Student: The target is the toxin component of a Fic family toxin-antitoxin system from Actinacidiphila glaucinigra: MSNEQPDHLHLEVPWLLQLAEQITGDPQANDFGPLFAAVSRHSAVAMGRDVYGSLWLKAGALLETLSRLRTLEHSNRQFALMAAIAFLQVNGHSVNFPPKEAAILVRDVAEGDKSVVDAARALRDWAAT

The starting binder is an antibody Fv: VH: QVQLQQSGAELVRPGTSVKISCKASGYPVTNLRRGWVKQRPGHGLEWIGDISLKNGKTNYNEKFKGKATLTADTSSSTAYMQLSSLTSEDSAVYFCATLLGLIMYWGQGTTLTVSS VL: DIQMTQSSSSFSVSLGDRTTITCKASEDILNFLAWFQQKPGNAPRLLISGASHLMTGVPSRFSGSGSGKDYTLSITSLQTEDVATYYCQQLLTTFYTFGGGTKLEIK

How does it sit?

Tutor: The structures, and every verdict on whether a swap helps or hurts, are computed rather than measured. H: and L: mark the heavy and light chains, each numbered sequentially; unprefixed residues are the target's.

CDR-H1 covers L9, W15 and V90, with H:R33 lying along G92 to S94. CDR-H3 hydrogen-bonds through its backbone to Q22 and Q89. L:F32 rests on L81, M82 and I85, CDR-L2 meets the stretch from E21 to G25, and CDR-L3 follows S94 to P99.

Student: What do H:P28I, L:N31F and L:L92I do?

Tutor: They are predicted to strengthen binding, so this variant becomes the parent sequence, the base for further swaps. H:I28 keeps proline's contacts with W15 and V90 and adds L9, plausibly covering that hydrophobic patch better. L:F31 stays against T24 without asparagine's hydrogen bond, and L:I92 still meets F97 and P99. No swap can be credited alone.

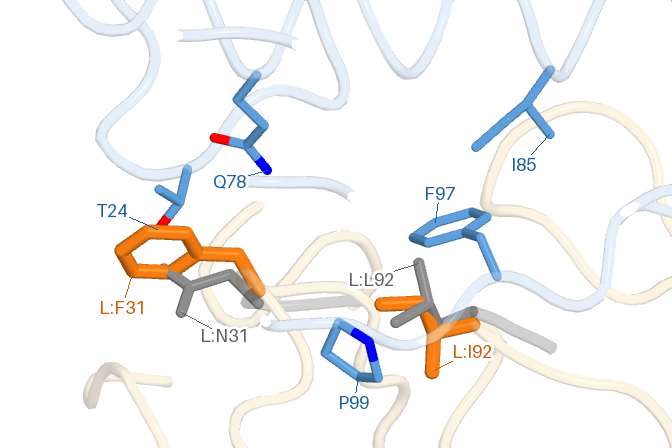
L:L92I and L:N31F near T24, F97 and P99, with old side chains gray, new ones orange and target residues blue. Throughout, dashed lines are the polar contacts of just the one model drawn; the text goes by what most predictions agree on, which may be fewer bonds.

Student: How about H:K54L, H:G101A and L:I92H?

Tutor: That is a large predicted loss. H:L54 settles against N91, H:A101 keeps the backbone bond to Q89, and L:H92 adds a hydrogen bond to the F97 backbone. However, H:R33 slips off H93 and S94, and L:F31 leaves T24. The new bond may not repay that lost packing.

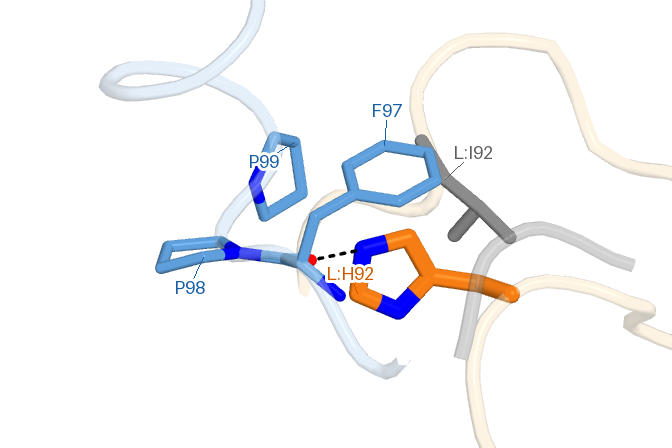
L:I92H beside F97, P98 and P99.

Student: And H:N31R, H:K54Y and L:F31S?

Tutor: This variant is predicted to bind better and becomes the parent sequence. Where asparagine only grazed the target, H:R31 lies against L9 and hydrogen-bonds to the D7 backbone, while its own backbone pairs with G92. H:Y54 rests on P6 and N91, where lysine made little contact, and L:S31 still touches T24. The heavy-chain contacts are a likely explanation, though neither swap is isolated.

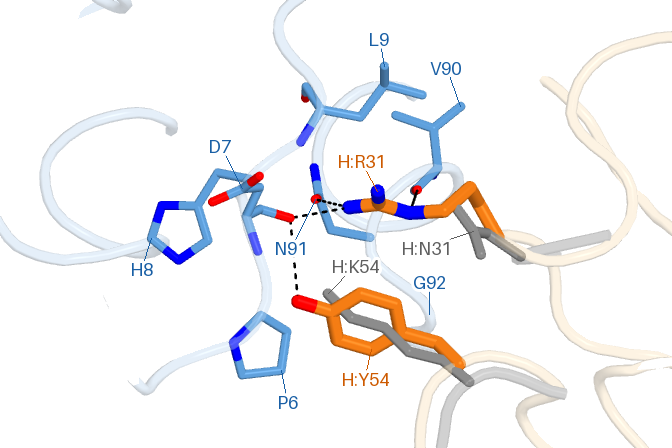
H:N31R and H:K54Y among P6, D7, L9, N91 and G92.

Student: What happens with H:R31S, H:Y54K and L:S31I?

Tutor: They are predicted to destabilize the complex greatly. H:S31 keeps the G92 bond and gains one to V90, but cannot reach D7 or L9. H:K54 gives up P6. L:I31 moves from T24 to Q78, and light-chain hydrogen bonds to Q78, T24 and G25 disappear, so both chains may contribute.

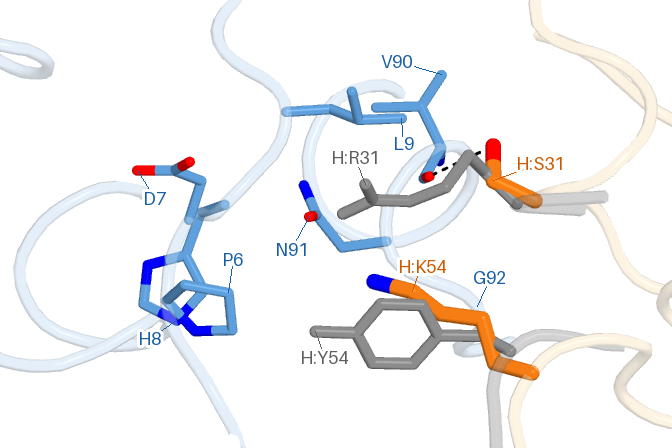
H:R31S and H:Y54K with P6, D7, L9, V90 and G92.

Student: Suppose we restore starting residues with H:I28P, H:Y54K and L:I92L?

Tutor: Binding is predicted to weaken sharply. H:P28 loses L9, and H:K54 loses P6 and scarcely reaches N91, although L:L92 picks up F97. Unchanged H:R31 also loses its bonds to D7 and G92, suggesting that it depends on its neighbours for placement.

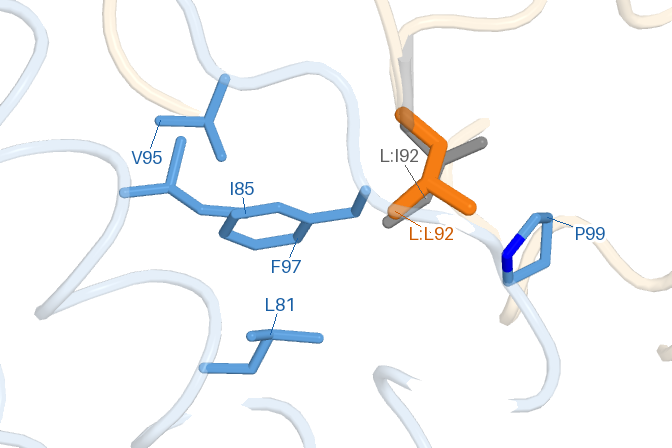
L:I92L near L81, I85, F97 and P99.

Student: What does H:L102Y do alone?

Tutor: It is predicted to bind worse. Tyrosine keeps leucine's contacts with Q22 and M82, touches I23 and hydrogen-bonds to Q78. The contacts do not explain the loss, a reminder that more of them need not mean a better fit.

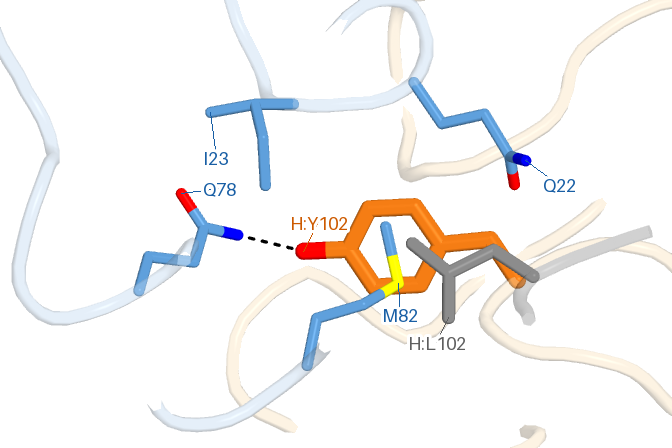
H:L102Y among Q22, I23, Q78 and M82.

Student: What about H:Y27D, H:L32Q and L:S49G?

Tutor: Together they give a predicted loss. H:L32 sat against Q89 and V90, which glutamine hardly touches. Position H:27 has no stable contact before or after, and L:49 stays at the fringe of Q22. Removing a nonpolar partner from V90 is a plausible cause.

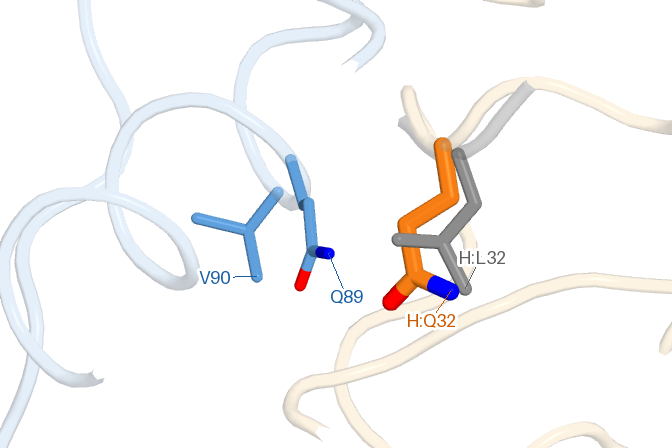
H:L32Q beside Q89 and V90.

Student: And H:Y27W, H:R31D and H:Y54R?

Tutor: These are predicted to weaken binding. H:W27 gains contact with W15, but H:D31 loses arginine's hold on D7, L9 and G92, and H:R54 keeps N91 without P6. Aspartate is probably too short, and its charge may suit the surroundings of D7 poorly.

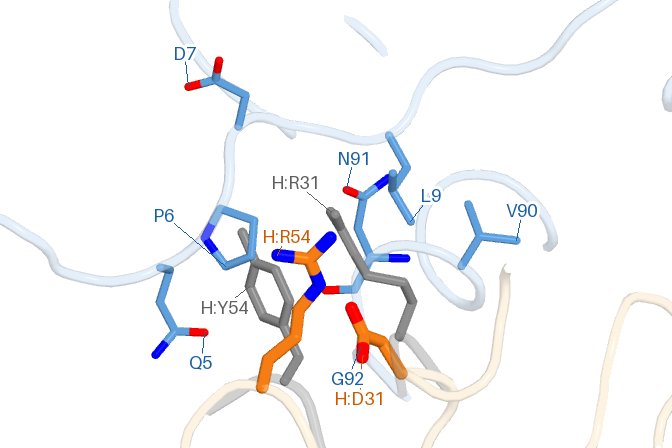
H:Y54R and H:R31D near P6, D7, L9, N91 and G92.

Student: How does L:S31L fare?

Tutor: It is predicted to destabilize the complex. Leucine keeps T24 and also presses on Q78, while the backbone of L:L30 loses its hydrogen bond to Q78. That bond also vanished in the variant carrying L:I31, so a branched aliphatic side chain here may disturb Q78.

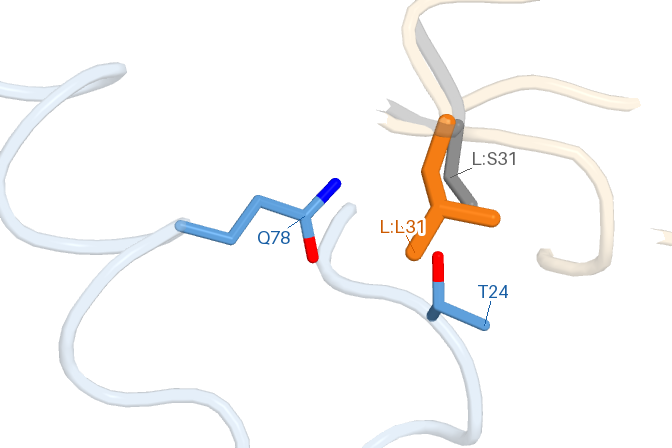
L:S31L with T24 and Q78.

Student: What comes of H:R33N, H:Y54N and L:L30E?

Tutor: A large predicted loss. H:N33 bonds to S94 but gives up arginine's G92 bond and broad packing. H:N54 loses P6, and H:R31 again lets go of D7 and G92. L:E30 touches P99 in place of Q78 and A103, bringing a charge to a nonpolar spot. Any of these could contribute.

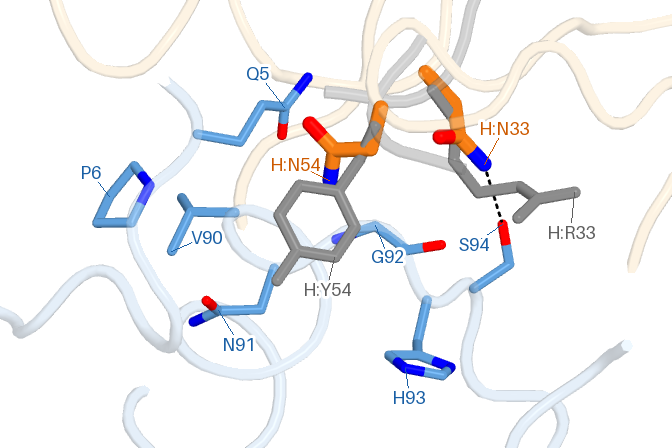
H:R33N and H:Y54N near P6, N91, G92, H93 and S94.

Student: What of H:G101N, L:D28Y and L:H53K?

Tutor: The variant is predicted to bind worse. H:N101 reaches W15 and L19, and its backbone bonds to Q22 instead of Q89, while H:L102 loses Q22. L:K53 drops histidine's bond to the E21 backbone and most of its packing, and L:Y28 remains marginal to P99. The cost could lie in CDR-L2, or in placing a polar amide among hydrophobic residues.

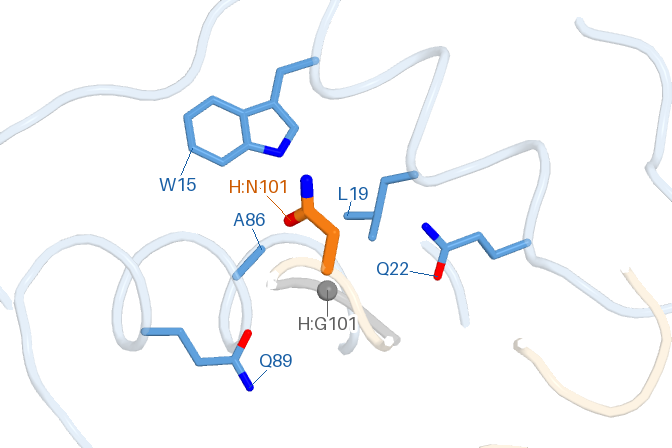
H:G101N among W15, L19, Q22 and Q89.

Student: And H:R33S, L:F32A and L:I92Y?

Tutor: They are predicted to destabilize the complex severely, and the binder shifts position. H:S33 makes no lasting contact. L:A32 touches P99, abandoning the surface of Q78, L81 and I85 that the ring covered, while L:Y92 leaves P99 and merely brushes N96. Shortening two broadly engaged side chains probably removes support for the pose.

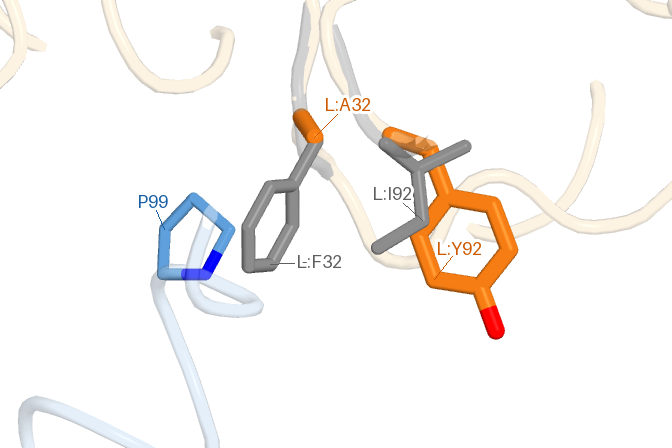
L:I92Y and L:F32A near P99, with the old binder laid onto the new pose.

Student: What do H:R31T, H:L100D and L:E27D give?

Tutor: This variant is predicted to bind far worse. It cannot be placed reliably, so its contacts are unknown. In the parent sequence H:R31 engages D7, L9 and G92, while H:L100 and L:E27 only skim the target. Losing arginine's reach or adding a charge near V90 might be responsible.

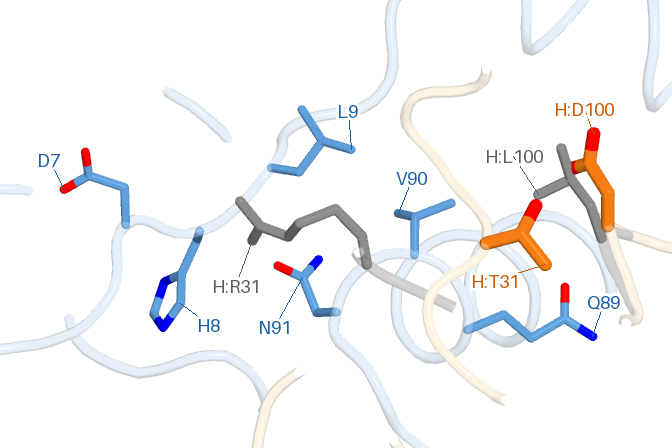
H:R31T and H:L100D near D7, L9, Q89 and V90, with the variant laid onto the earlier design's pose.

Student: How about H:G101L?

Tutor: It is predicted to stabilize the complex, and the variant becomes the parent sequence. Glycine offered only a backbone bond to Q89. Leucine lies against W15 and Q18 and takes over the backbone bond to Q22 from H:L102, which now touches L19. Since the swap stands alone, it earns the credit, probably by putting nonpolar surface against this helix.

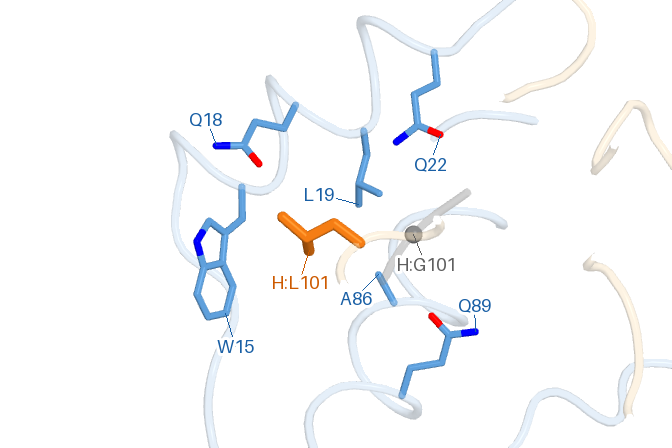
H:G101L among W15, Q18, L19, Q22 and Q89.

Student: And H:L101K, L:L91S and L:Y96A?

Tutor: They are predicted to weaken binding greatly. H:K101 keeps W15 and the Q22 bond, and hydrogen-bonds to Q18. L:A96 loses tyrosine's packing and hydrogen bond with V95, and L:S91 loses a faint touch there. Uncovering V95 and bringing a charge beside W15 are both possible costs.

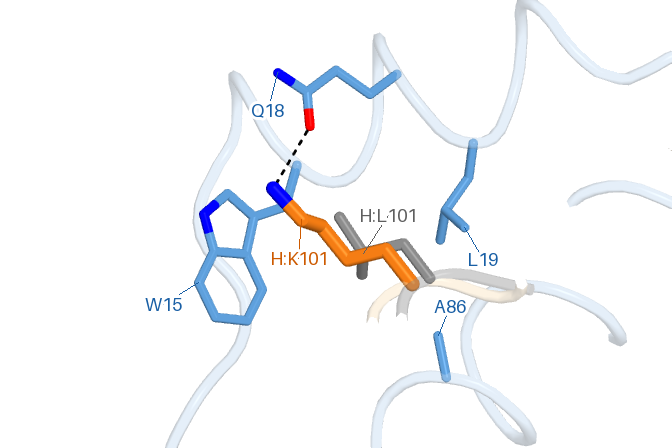
H:L101K near W15, Q18, L19 and A86.

Student: Which design comes out best overall?

Tutor: The one carrying H:P28I, H:N31R, H:K54Y, H:G101L, L:N31S and L:L92I. It is predicted to bind far better than the start, with a confidently modelled interface: VH: QVQLQQSGAELVRPGTSVKISCKASGYIVTRLRRGWVKQRPGHGLEWIGDISLYNGKTNYNEKFKGKATLTADTSSSTAYMQLSSLTSEDSAVYFCATLLLLIMYWGQGTTLTVSS VL: DIQMTQSSSSFSVSLGDRTTITCKASEDILSFLAWFQQKPGNAPRLLISGASHLMTGVPSRFSGSGSGKDYTLSITSLQTEDVATYYCQQLITTFYTFGGGTKLEIK

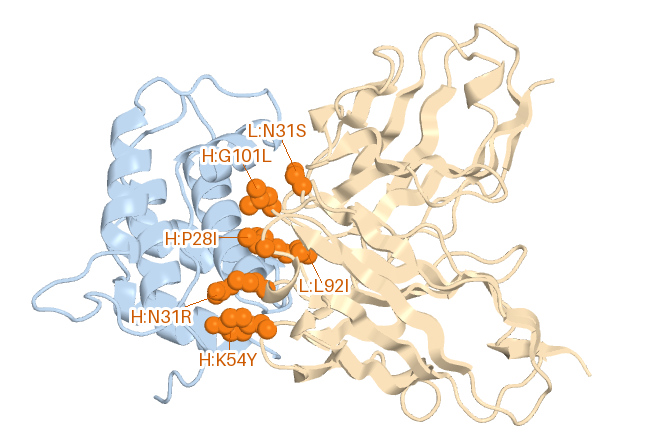
The whole final complex, target pale blue and binder pale orange, with side chains that differ from the start as orange spheres.

Student: So what does this target want from a binder?

Tutor: The predictions favor aliphatic side chains around L9, W15, L19 and V90, supplied by H:I28, H:L32, H:L101 and H:L102. They favor long arginines at H:31 and H:33 for reaching the backbone at D7 and G92. Tyrosine seems preferable at H:54, though it has no firm contact in the final model. On the light chain, they favor nonpolar L:L30, L:F32 and L:I92 over the L81 helix and the P99 region, with the hydrogen-bonding rings of L:H53 at E21 and L:Y96 at V95.

They disfavor tyrosine at H:102 and leucine at L:31, where small serine does better. Those findings and leucine at H:101 rest on single swaps. Combined swaps argue, less certainly, against shortening the arginines, stripping the rings from L:F32 and L:Y96, or making the nonpolar contacts polar or charged.